# Nanobody mutants against a Caenorhabditis galectin

The target was a galectin from Caenorhabditis, or possibly one domain of it.

Target sequence: MAAPILNPSVPGTFALPFGVRSGLQIAVNGLVKHKKDFVVNLISGGNIALHVNFRFEKQKIVAINAKIDNAWGNEISHANPLHHDQAFDLQIRVYPGYFHITTNGVLLGDFPHRLPFESIQAINLEGKVHINNVQYSQFH

Starting nanobody, numbered sequentially along the chain: QVQLQESGGGLVQAGGSLRLSCAVSGISISDYWLYWYRQAPGKQRELVAIIFNDGFILYADSAKGRFTISRDNTKNTVYLQMDNLKPEDTAVYYCNAGNLFDDYWGQGTQVTVSS

Nothing was measured in the lab: every structure and every effect described here was computed.

## Phe56Met

Phe56, in the binder's CDR2, lay against Thr13, Phe14, Ala15 and Ala122 of the target. My read on Phe56Met was a large loss in predicted affinity, so the starting design remained the baseline.

Methionine still reached the first three residues but not Ala122. Elsewhere, the binder's Phe52 lost contact with target Ile43, and its Leu100 with target Trp72. A flexible chain probably braced this strand surface less well than a flat, rigid ring.

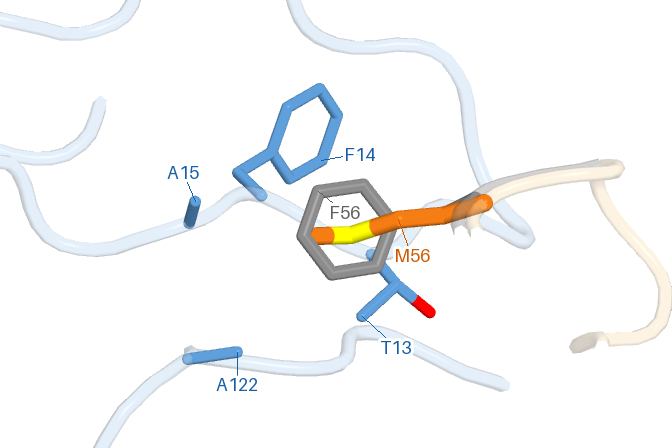
Phe56Met beside target Thr13, Phe14, Ala15 and Ala122, with the old side chain in gray, the new one in orange and target residues in blue. Throughout, dashed lines are the polar contacts of just the one model drawn; only those that persist from model to model count as bonds in the text.

## Leu58Tyr

Leu58, also in CDR2, rested on the target's Gln121. The model suggested that Leu58Tyr left affinity far lower than the baseline's, and the mutation was dropped.

The mutant could not be placed reliably on the target, so its contacts were unknown. The longer, stiffer tyrosine may have been a poor fit for the space that leucine occupied.

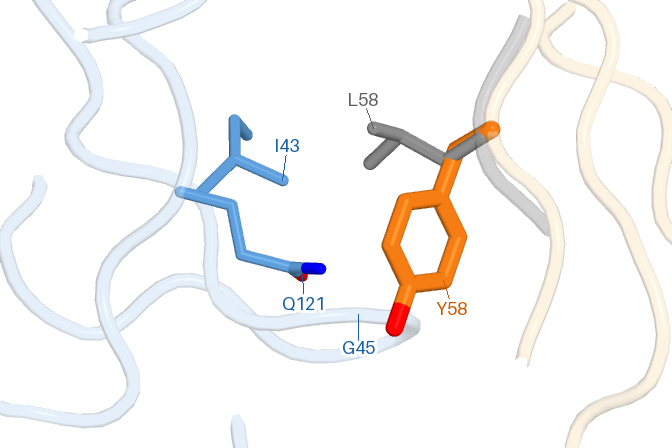
Leu58Tyr, laid onto the baseline's pose, with target Ile43, Gly45 and Gln121.

## Asp103Tyr

The binder's Asp103, in CDR3, only grazed Asn70 in a target loop. With Asp103Tyr, the predicted association seemed to deteriorate sharply, and the aspartate stayed.

Tyrosine packed against Asn70 more fully than aspartate had, so the contacts did not explain the result. The aspartate's charge, or its influence on the shape of CDR3, may have mattered.

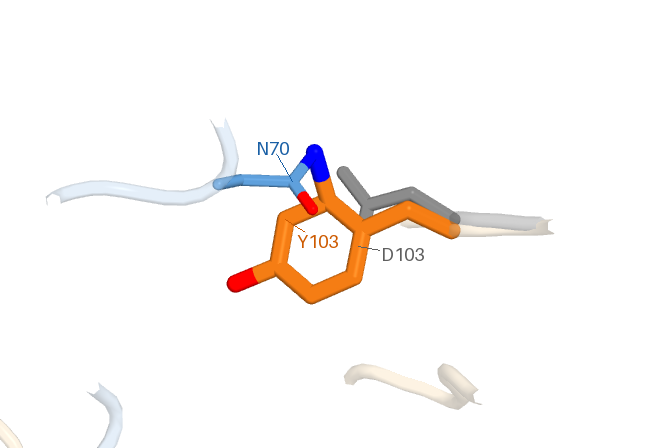
Asp103Tyr next to target Asn70.

## Phe56Gln

This mutation put a polar amide in place of the CDR2 ring that covered target Thr13, Phe14, Ala15 and Ala122. I read Phe56Gln as a steep fall in predicted affinity, and the baseline was unchanged.

No dependable binding arrangement emerged. Glutamine and methionine are both flexible and lack a ring, so the two results together suggested that this patch favored a broad hydrophobic face.

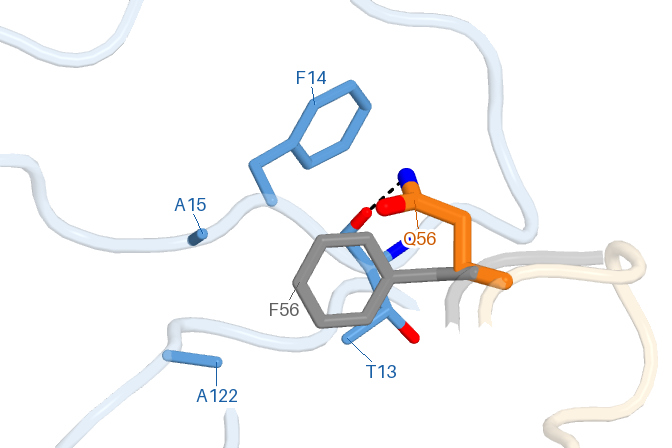
Phe56Gln with target Thr13, Phe14, Ala15 and Ala122.

## Asn53Arg

Asn53, in the binder's CDR2, made only marginal contact with target Pro11 and Glu126. According to the model, Asn53Arg left affinity higher than before, and this mutant became the baseline.

Arginine lay against Pro11 and formed a salt bridge with Glu126. The binder's Trp33 now also packed on Glu126, its Asp54 added a hydrogen bond to target Thr13, and its Trp105 met target Asn70. Arginine's reach and positive charge probably let it engage an acidic group that the short, neutral asparagine could hardly use.

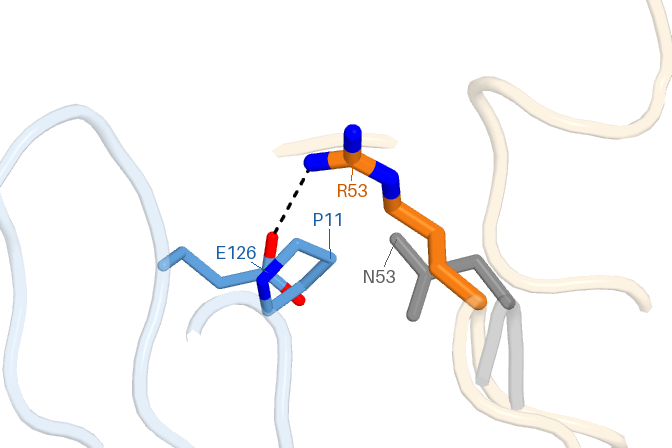
Asn53Arg with target Pro11 and Glu126.

## Ser28Leu

Ser28, in CDR1, had no consistent contact with the target. With Ser28Leu, the computed association seemed to hold about level, and the mutation was not carried forward.

Leucine found no lasting partner either. Added hydrophobic surface generally helps only when it can be buried, and this position apparently lay too far from the target.

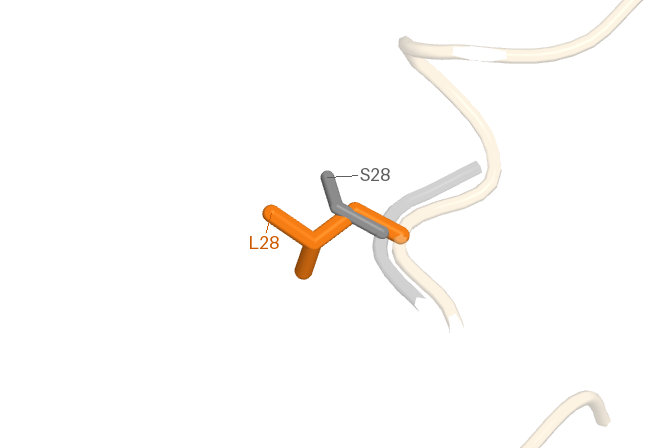
Ser28Leu, with no target residue close enough to be drawn.

## Gly98Asp

Gly98, in CDR3, had no side chain and made no stable contact with the target. My read on Gly98Asp was a gain in predicted affinity, and it joined Asn53Arg in the baseline.

The aspartate formed a salt bridge with Lys67 on a target strand, while the binder's Leu100 gave up its contact with target Val39. The new charge pair probably outweighed that lost packing.

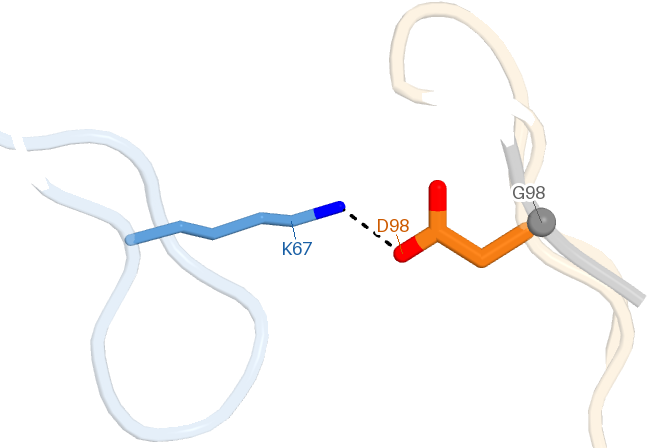
Gly98Asp with target Lys67.

## Leu58Phe

In the updated baseline, the binder's Leu58 only brushed target Ile43, Gly45 and Gln121. The model put the affinity of Leu58Phe far below the baseline's, so leucine was kept.

The ring packed on Gly45 and Gln121, and the binder's Asp103 gained a hydrogen bond to target Asn70. These additions did not account for the loss. Since phenylalanine lacks tyrosine's hydroxyl yet also fared badly, the bulk or shape of the ring was the likelier problem for both.

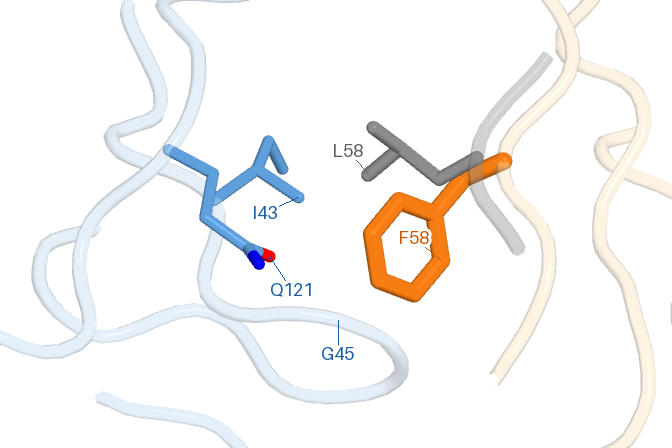
Leu58Phe with target Ile43, Gly45 and Gln121.

## Leu58Pro

Proline replaced the same CDR2 leucine, which lightly touched target Ile43, Gly45 and Gln121. With Leu58Pro, the modelled association seemed to weaken greatly, and the baseline stood.

The position of this mutant on the target was uncertain. Proline restricts the backbone and removes an amide hydrogen, which may have distorted the end of CDR2. Across the replacements tried, the site appeared to favor leucine's moderate size and ordinary backbone.

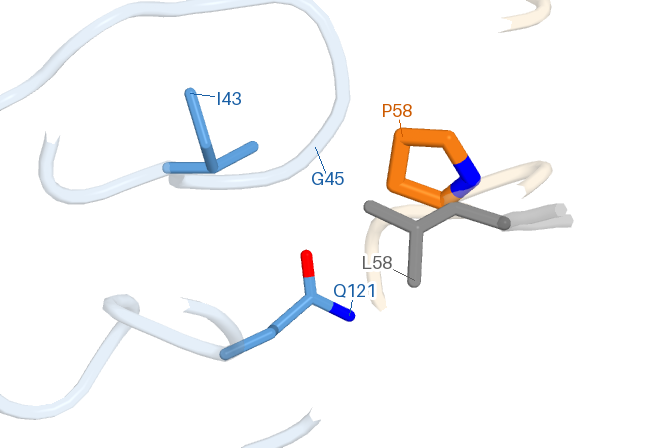
Leu58Pro with target Ile43, Gly45 and Gln121.

## Trp33Ser

Trp33, in the binder's CDR1, packed against target Ile43, Ile48, Asn124 and Glu126, and hydrogen-bonded to Glu126. I read Trp33Ser as a major loss in predicted affinity, and it was set aside.

The prediction gave no trustworthy complex. Tryptophan offered both a wide surface for the isoleucines and a hydrogen bond donor for the glutamate. Serine was probably too small to cover the former or reach the latter.

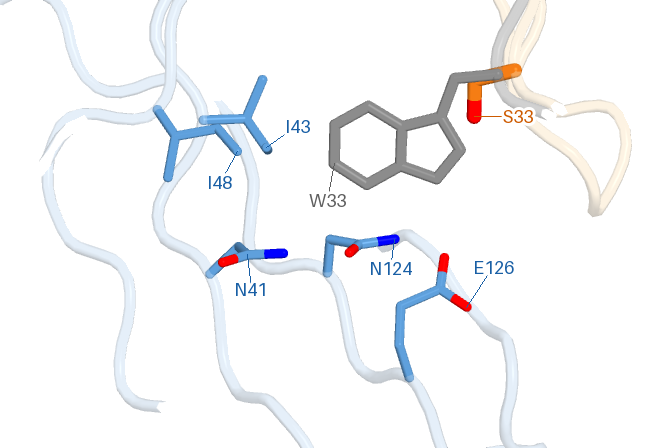
Trp33Ser with target Asn41, Ile43, Ile48, Asn124 and Glu126.

## Arg53Phe

The baseline's Arg53 lay against target Pro11 and paired its charge with target Glu126. The model suggested that Arg53Phe left affinity much lower than before, so arginine remained.

The mutant had no well-defined binding position. An aromatic ring can stack on proline, but phenylalanine has neither a charge nor a donor to offer glutamate. The loss of that pairing was the likely cause.

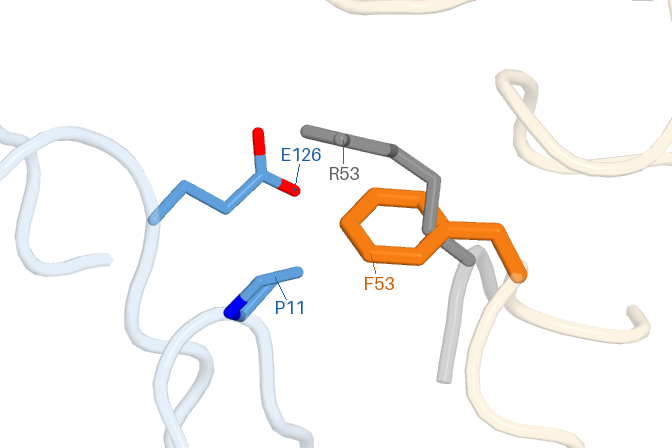
Arg53Phe with target Pro11 and Glu126.

## Arg53His

Here histidine took the place of the CDR2 arginine that touched target Pro11 and formed the salt bridge to Glu126. With Arg53His, the predicted association seemed to deteriorate severely, and the baseline again kept arginine.

Histidine packed on both residues and hydrogen-bonded to Glu126, while the binder's Phe56 picked up contact with target Ala122. Histidine is shorter than arginine and mostly uncharged at neutral pH. Alongside asparagine and phenylalanine, it suggested that a long, positively charged side chain mattered more here than polarity or packing alone.

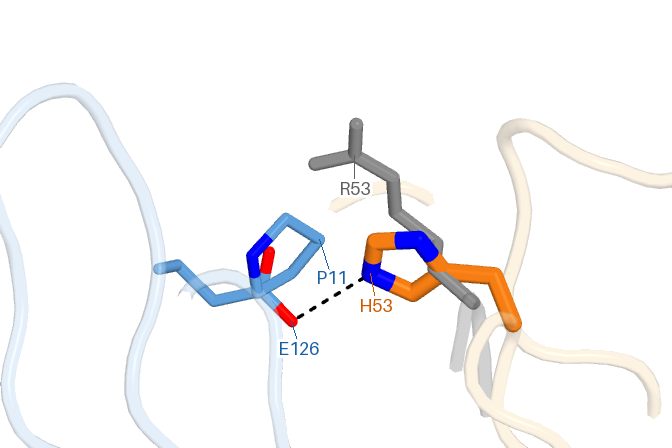
Arg53His with target Pro11 and Glu126.

## Leu100Tyr

Leu100, in the binder's CDR3, sat against Trp72 in a target loop. My read on Leu100Tyr was a large drop in computed affinity, and the mutation was not kept.

Tyrosine packed on target His51 instead of Trp72. The larger ring probably could not settle where leucine had, and its new contact apparently did not compensate.

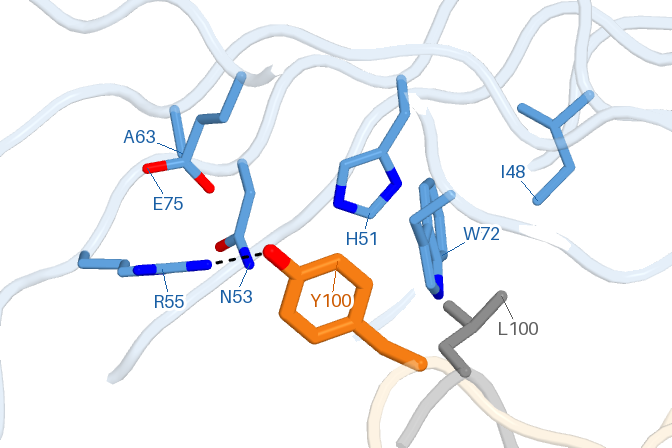
Leu100Tyr among target residues including Ile48, His51, Trp72 and Glu75.

## Leu100Gly

This mutation removed the CDR3 side chain that leaned on target Trp72. In the model, Leu100Gly left affinity far lower than before, and the baseline did not change.

No convincing placement was found for the mutant. Glycine offered no side chain for the tryptophan and may have loosened the loop. Taken with tyrosine, this pointed to a preference for a medium-sized aliphatic residue.

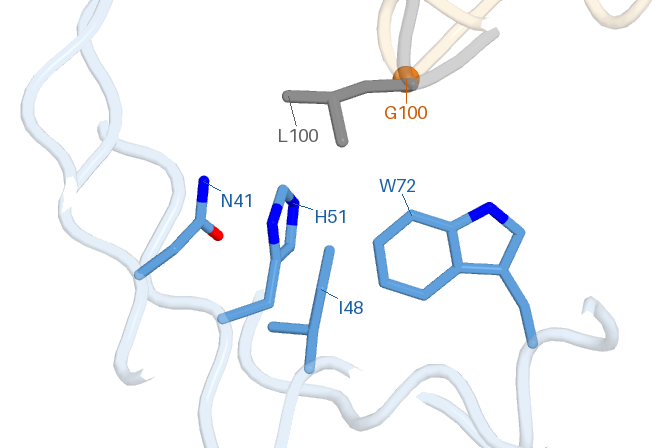
Leu100Gly with target Asn41, Ile48, His51 and Trp72.

## Ile50Leu

Ile50, in the binder's CDR2, just skimmed the target loop at Gly45 and Gly46. With Ile50Leu, the predicted association seemed about the same, so isoleucine stayed.

Leucine touched the glycines just as lightly, and the binder's Leu58 packed more closely on target Gly45 and Gln121. Swapping isomers at such a slight contact probably changed too little to matter.

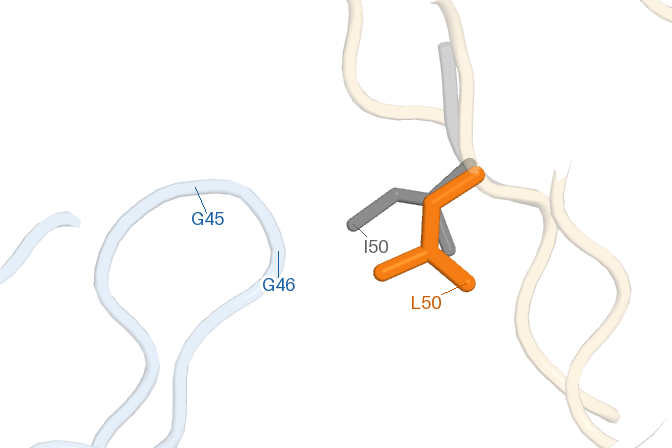
Ile50Leu with target Gly45 and Gly46.

## Asn53Arg + Gly98Asp

The best design overall carried Asn53Arg + Gly98Asp. Its predicted affinity was far higher than the starting nanobody's, and its interface was modelled with confidence.

Final sequence: QVQLQESGGGLVQAGGSLRLSCAVSGISISDYWLYWYRQAPGKQRELVAIIFRDGFILYADSAKGRFTISRDNTKNTVYLQMDNLKPEDTAVYYCNADNLFDDYWGQGTQVTVSS

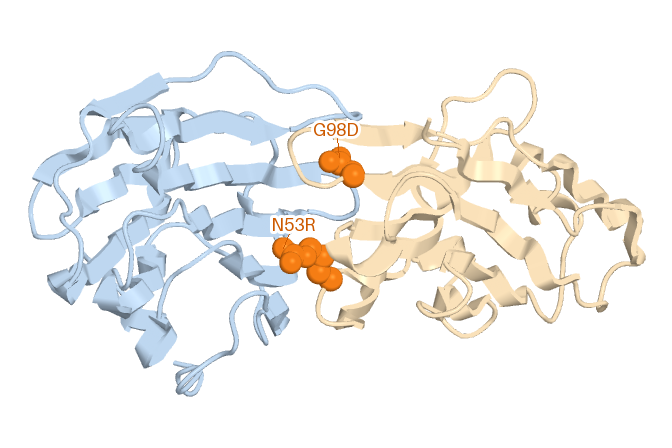
The final complex, with the target in pale blue, the binder in pale orange and the side chains that differ from the start as orange spheres.

## What the target favored in a binder

The predictions favored a hydrophobic core supported by complementary charges. Binder position 33 called for tryptophan, covering target Ile43, Ile48 and Asn124 and hydrogen-bonding to Glu126. Position 56 favored an aromatic ring over target Thr13 and Ala15, and position 100 a leucine against target Trp72. Both gains came with new salt bridges: binder Arg53 to target Glu126, and binder Asp98 to target Lys67.

Other binder residues contributed contacts but were never varied. Phe52 lay on target Thr13 and Ile43, and Asp54 hydrogen-bonded to target Thr13. From the framework, Leu47 met target Gly45 and Gly46, while Arg45 and Trp105 met target Asn70.

The predictions disfavored stripping the side chains at binder positions 33 and 100, flexible replacements at 56, and neutral residues at 53. They also disfavored aromatics or proline at 58, and tyrosine at 100 or 103. The swaps at 28 and 50 made little difference. Extra contact alone was a poor guide, and what the predictions rewarded was pairing the target's charges while preserving the existing packing at the core.